Side-chain replacements in a minibinder against a Rhododendron BED-type domain-containing protein

The target is a BED-type domain-containing protein from Rhododendron griersonianum.

Target sequence: MSSTTGASSAPKTMEEGSVLWKFVTKLNKFGGKGGNFKWKCNYCGVTKNGSYTRVKAHLLKVTGEGVAACETVTSTDVAQFCRLMEEEKAKAEQS

Starting binder sequence: MSDEELFKYYFRKIIKDPDNPDIPITRENLKIALENAESEFEHVMASYKMSKENLERFIALLKKILA

Computed backbone of the complex, before any changes:
């Protein structure tokens, strides 16, 4: 079952999540109503196009989303990003 | 796979994730898809198990449309 279960394909319908947008700079919106932007990574300075899913993949170094991982983000940074996302999710669930 | 099928299958995958299927087909969005396909070439192949030949065809198709 190696490749049929991409992490990004598990819809939880919870929330869009937003905490990691703090670590990139939105430059230009595209794609109409969706959450798609041209954005610049605050760590590596590289400009990418996509939605929050690609921001997460870039910063968390997740493969399978059609975007390269950040070359500047460290494993300590990744751990912090994961903690922030867990805190965001936990806060949303407590209400 | 015909050019139309190739475009239809990969355009939305390359420009955005599957959670936002409604990106309209406009000249600006085609340019973004081309930019992503070229700048993320190896990662696009790996993520969507796309052969080099098919990705090159996709890029060539977009360049032809945008010319």
């Amino acid at each position: 079952m190696s490749s049929t279960t991409g992490a990004s394909s598990a819809p939880k319908t919870m929330e869009e999540g937003s905490v990691l947008w703090k670590f990139v700079t939105k430059l230009n919106k595209f794609g109409g109503k969706g959450g798609n932007f041209k954005w610049k990574c605050n760590y590596c300075g590289v400009t990418k196009n996509g939605s929050y899913t690609r921001v997460k993949a870039h910063l968390l170094k997740v493969t399978g989303e059609g975007v390269a991982a950040c070359e500047t983000v460290t494993s300590t940074d990744v751990a912090q990003f994961c903690r922030l996302m867990e805190e965001e999710k936990a806060k949303a669930e407590q209400s | 796979m015909s050019d139309e099928e190739l475009f239809k299958y990969y355009f939305r995958k390359i420009i955005k994730d599957p959670d936002n299927p409604d990106i309209p087909i406009t000249r600006e969005n085609l340019k973004i898809a081309l930019e992503n396909a070229e700048s993320e070439f190896e990662h696009v192949m790996a993520s969507y198990k796309m052969s080099k030949e098919n990705l090159e065809r996709f890029i060539a198709l977009l360049k032809k449309i945008l010319a």

All structures and outcomes described here are computed, and none has been measured in an experiment.

Round 1 makes N36→R and E40→K in the second helix of the starting binder, the initial parent, and predicted affinity is far lower. In the parent, binder N36 hydrogen-bonds to target N49, while E40 forms a salt bridge with target K48, lies against V67 and bonds to the A68 backbone. The variant cannot be placed reliably. Added positive charge probably suits this basic surface poorly, although the two effects cannot be separated, and neither replacement is kept.

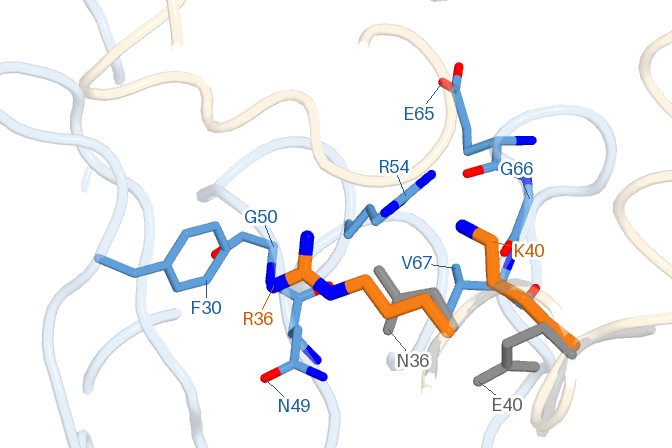
N36→R and E40→K laid onto the parent's pose near target N49, R54 and V67, with old side chains gray, new ones orange and target residues blue. The close-ups each come from a single predicted structure, whose polar contacts are dashed; a bond that most other predictions lack is treated as absent in the text.

Round 2 introduces N20→E in the binder's loop, which is expected to reduce affinity. N20 only grazes target G34, and the glutamate variant has no dependable binding geometry. So faint a contact does not explain the loss, and N20 stays.

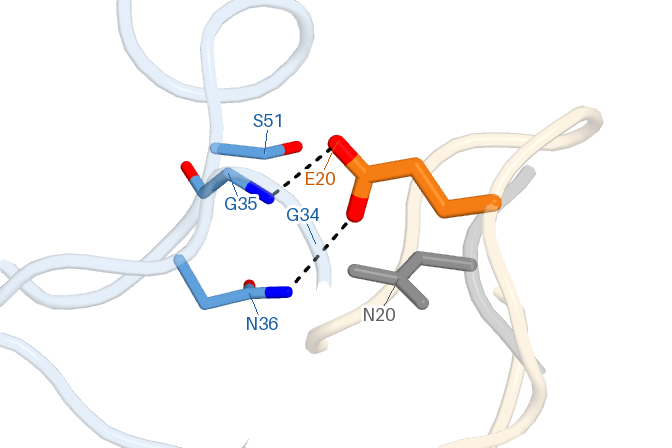
N20→E with target G34, G35, N36 and S51.

Round 3 combines K16→E in the loop with I32→V and H43→A in the second helix, and the modelled interaction gets stronger. Binder K16 only brushes target N36 and R54, whereas E16 bonds to R54 through its backbone. The smaller V32 still rests on target F30 and N49, and A43 on V67 and A68. Binder S47 and Y48 gain bonds to the target backbone at G64 and G66, respectively, while E40 loses its packing against K48. Reversing a positive charge beside R54 plausibly helps, but no replacement is tested alone. All three enter the parent.

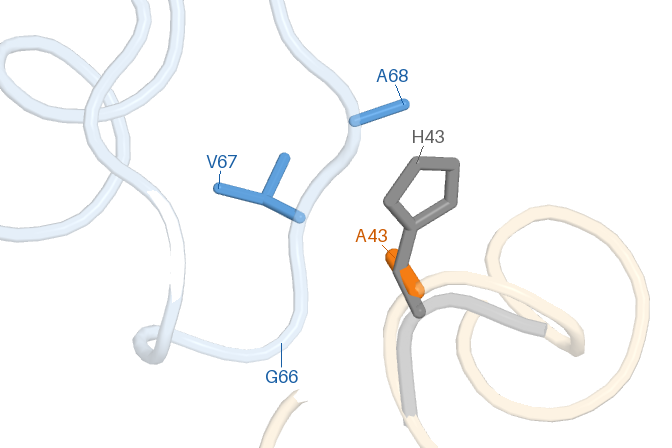
H43→A with target G66, V67 and A68.

In round 4, I14→W in the first helix, I23→M in the loop and V32→A in the second helix give a design that is inferior by the score. W14 keeps the backbone bond to target R54 and adds side-chain packing there. M23 settles against target F30 and G31, where I23 has only marginal contact with G31 and N36, and A32 still meets F30 and N49. However, binder K13 loses its bond to R54, and Y48 its bonds to the target backbone at E65 and G66. The extra packing may not repay these losses, and the set is dropped.

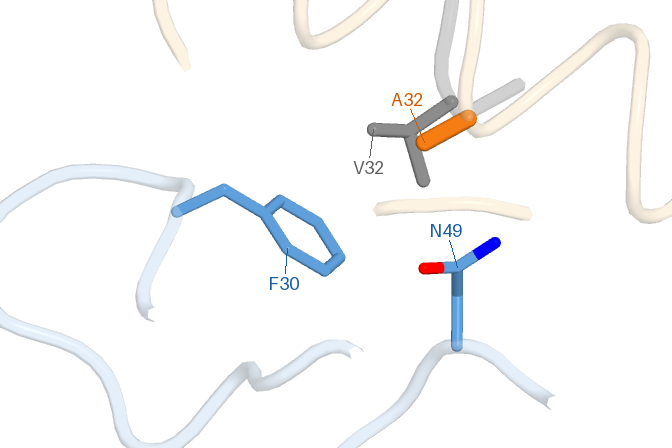
V32→A with target F30 and N49.

Round 5 pairs K13→A in the first helix with S47→E in the second, and predicted affinity falls sharply. A13 lacks the backbone bond to target R54. Binder S47 bonds to the target backbone at G64, E65 and G66; E47 lies along this loop but keeps only the G66 bond and brings its charge close to target E65. Binder A43 gains contact with G66, but Y48 loses its bonds to the loop. Repulsion and disrupted hydrogen bonding are both plausible causes, and the parent is unchanged.

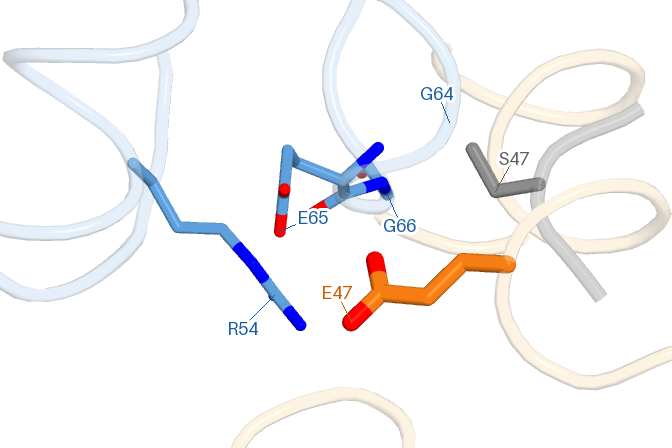
S47→E with target R54, G64, E65 and G66.

With D17→N and D19→Q in the loop and E40→R in the second helix, round 6 is expected to reduce affinity greatly. In the parent, binder D17 bonds to target S51, D19 bonds to T53, and E40 pairs with K48. The variant, for which no reliable placement emerges, removes all three acids and adds a base. As in round 1, a positive residue at 40 may be repelled by K48, but it again comes with other changes. None is retained.

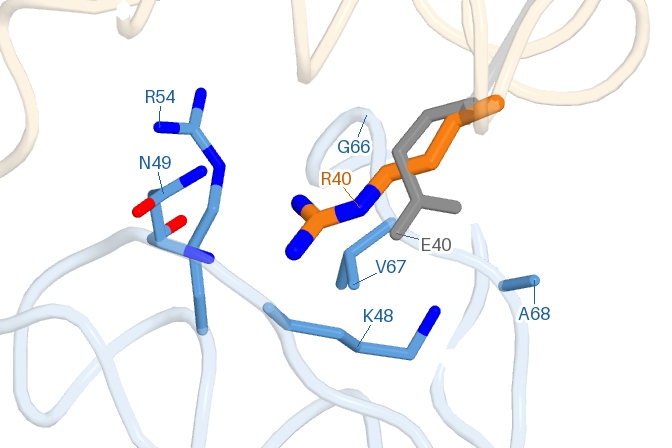
E40→R laid onto the parent's pose near target K48, R54, V67 and A68.

Round 7 makes the single loop replacement P24→F, and predicted affinity is higher. P24 skims target G31, and F24 has no persistent target contact. Its neighbour I23, however, now packs against target F30, while binder S47 and Y48 lose some bonds to the target's G64–G66 backbone. The benefit appears indirect, perhaps because removing proline lets the loop bring I23 to the aromatic ring. F24 is carried forward.

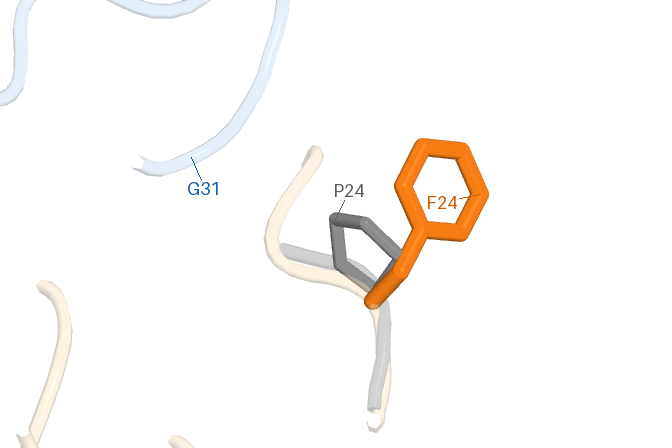
P24→F with target G31.

Round 8 tests E35→R in the second helix, and the modelled interaction gets much weaker. Binder E35 forms a salt bridge with target K38 and a hydrogen bond with N49. R35 makes neither and puts a positive charge beside K38. Turning attraction into repulsion is a likely explanation, and E35 stays.

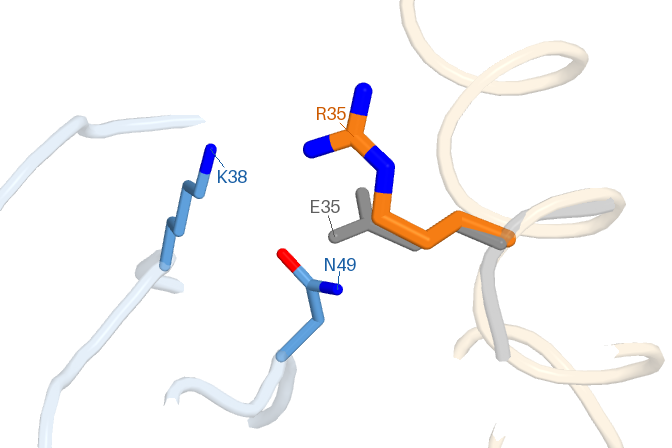
E35→R with target K38 and N49.

In round 9 the same position takes E35→I, which is far inferior by the score. I35 packs against target F30 and N49 but cannot form the salt bridge or hydrogen bond. Other contacts rearrange: binder E28 reaches target G31, V32 moves from target N49 to N36, and binder N36 meets R54, while K13 loses R54 and I23 loses F30. Since a neutral residue also fares badly, the glutamate's own interactions seem to matter, beyond the avoidance of repulsion. The parent is retained.

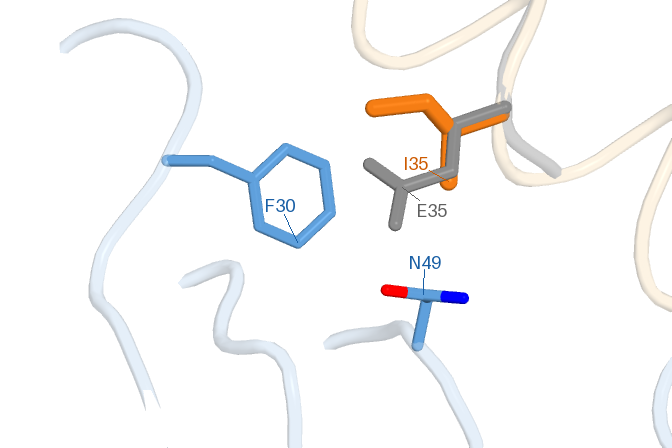
E35→I with target F30 and N49, the old binder laid onto the new pose.

Round 10 introduces P18→D in the loop, which is expected to enhance affinity. Neither residue holds a lasting contact with the target, so the contacts do not explain the gain. Altered loop flexibility or a distant attraction to the basic surface is possible. D18 joins the parent.

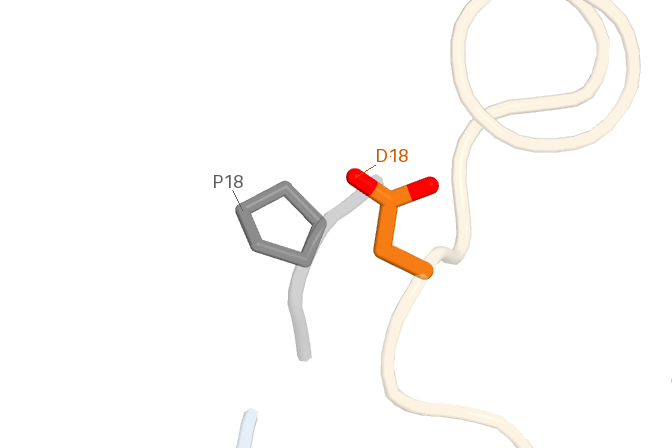
P18→D, the old binder laid onto the new pose, with no target residue close enough to draw.

Round 11 combines Y9→K in the first helix with D19→K in the loop, and the design is superior by the score. Neither position engages the target consistently before or after, as the earlier bond from D19 to target T53 is already absent in this parent. The contacts leave the result unexplained, but it shows that added positive charge is not always penalized. Both lysines are kept.

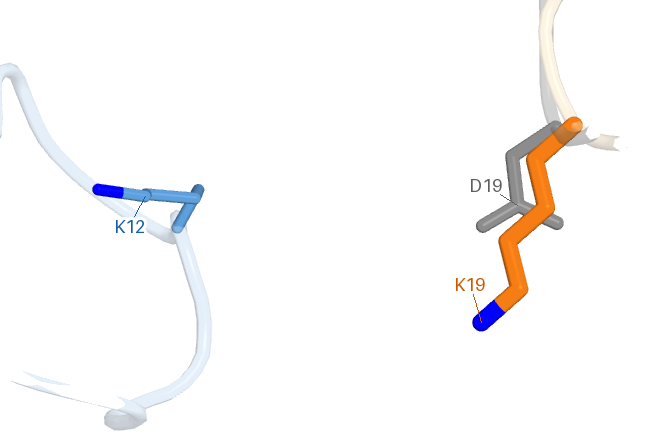
D19→K with target K12.

Round 12 restores the loop proline with F24→P, and predicted affinity is much lower. P24 again skims target G31, where F24 has no stable contact. Binder I23 loses its packing on target F30, and N20 loses the bonds it makes in this parent to target N36 and the G31 backbone. This mirrors round 7 and supports the inference that position 24 acts through the shape of the loop. F24 remains.

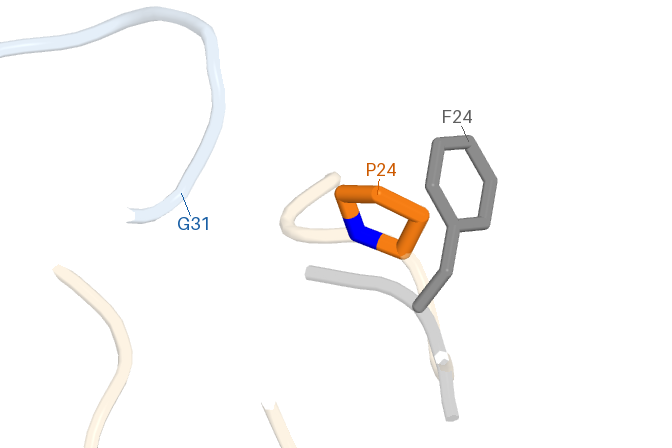
F24→P with target G31.

Round 13 makes E28→D and E35→Y in the second helix, and the modelled interaction weakens greatly. Binder E28 lightly touches target K29 and F30, and D28 has no regular contact. Y35 lies against target F30, K38 and N49 and bonds to the T47 backbone, but gives up the salt bridge and the N49 bond. Binder D17 and D18 gain contacts with target G34, G35 and T53, while I15 leaves F30 and N20 loses its bonds. The result fits a need for glutamate at 35, though D28 may contribute. Both replacements are discarded.

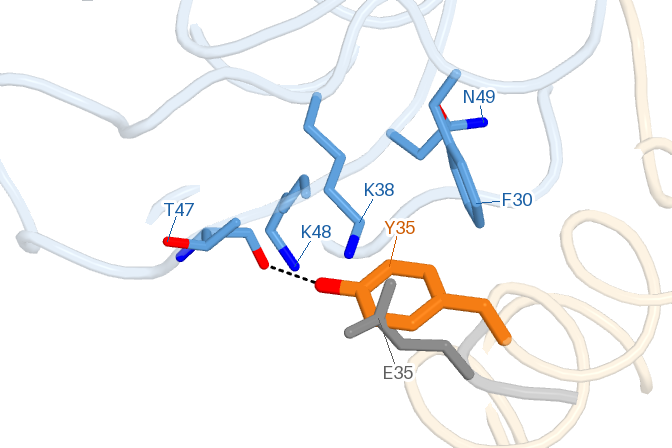
E35→Y with target F30, K38, T47 and N49.

In round 14, K8→I in the first helix with E35→I and N36→Y in the second is expected to reduce affinity by a wide margin. Position 8 stays clear of the target, and I35 trades the polar bonds of E35 for contact with target F30. Y36 loses the hydrogen bond to target N49 but packs against N49, R54 and G66, bonding to R54 and the G66 backbone. The binder shifts, I15 leaves F30, and N20 again loses its bonds. Because E35→I is heavily penalized alone, the effect of Y36 is uncertain. The parent stands.

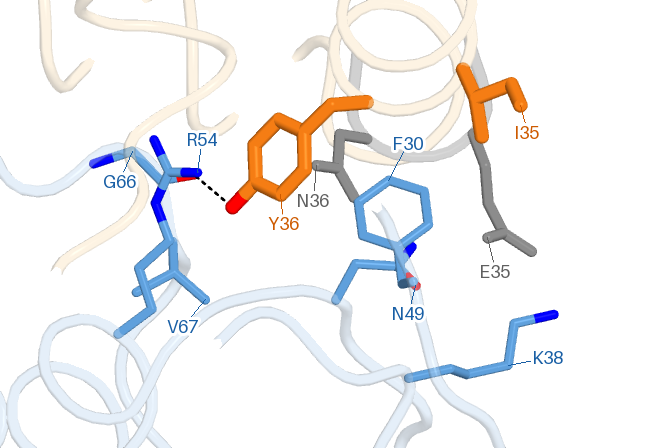
E35→I and N36→Y with target F30, K38, N49, R54 and G66.

Round 15 brings together I15→Q in the first helix, E16→S in the loop and Y48→E in the second helix, and is far inferior by the score. Q15 only grazes target F30, on which I15 packs. In this parent, E16 lies against target G50, S51 and R54 and bonds to S51, whereas S16 bonds to target N36 instead. Y48 bonds to target R54 and the E65 backbone and rests on G66, but E48 holds none of these contacts. Binder D17 picks up bonds to S51 and R54, while I14 and N20 lose theirs. The loss may be spread over several sites, and no replacement is adopted.

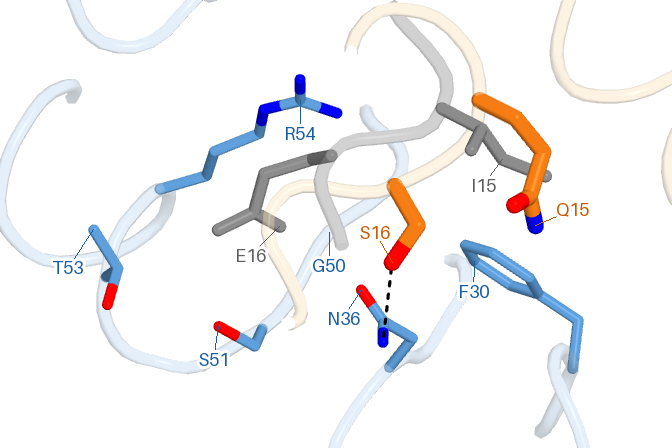
I15→Q and E16→S with target F30, N36, S51 and R54.

Round 16 makes K31→Q in the second helix, and predicted affinity is far lower. Binder K31 has no sustained target contact, yet the variant cannot be positioned with confidence. The contacts offer no explanation, and K31 is kept.

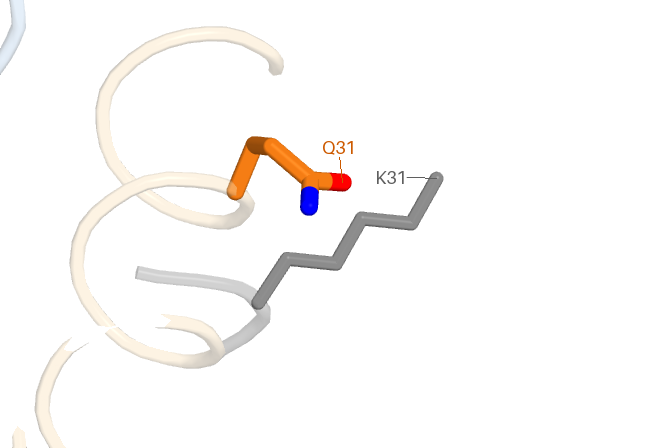
K31→Q laid onto the parent's pose, with no target residue close enough to draw.

The best design overall is the parent established in round 11, which carries Y9→K, K16→E, P18→D, D19→K, P24→F, I32→V and H43→A. Its predicted affinity is far higher than that of the starting binder, and its interface is modelled with confidence.

Final binder sequence: MSDEELFKKYFRKIIEDDKNPDIFITRENLKVALENAESEFEAVMASYKMSKENLERFIALLKKILA

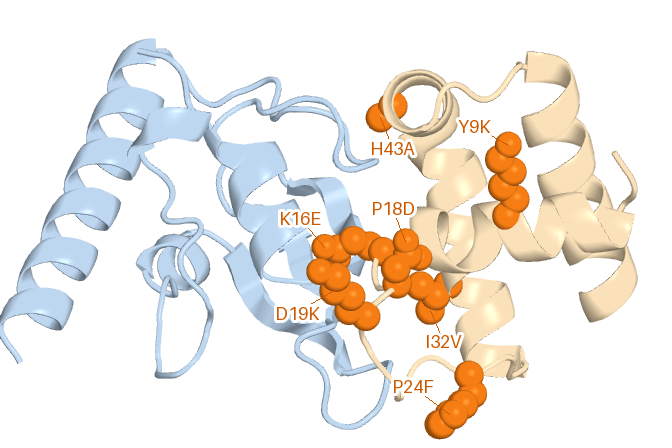
The final complex, with the target pale blue, the binder pale orange and side chains that differ from the start as orange spheres.

For this target, the predictions favor acids facing its lysines. The clearest case is binder E35, which pairs with target K38 and bonds to N49; E40 opposite K48 is supported only by combined replacements. The best model covers target F30 with the aliphatic binder residues I15, I23 and V32. It meets target R54 with the backbone of K13 and I14 and the side chain of Y48, and places E16 at target S51 and binder N36 at target N49. Along the target's G64–A68 loop it uses a small A43, with S47 and Y48 supplying hydrogen bonds to the backbone.

In the binder's loop, the predictions favor phenylalanine over proline at 24, aspartate over proline at 18, and asparagine over glutamate at 20, where N20 joins D22 in bonding to the target's G31–N36 segment. They also favor keeping K31, for reasons that remain unclear. They disfavor trading the salt bridge at 35 for hydrophobic bulk or positive charge and, less certainly, placing a base at 40 or an acid at 47 beside target E65.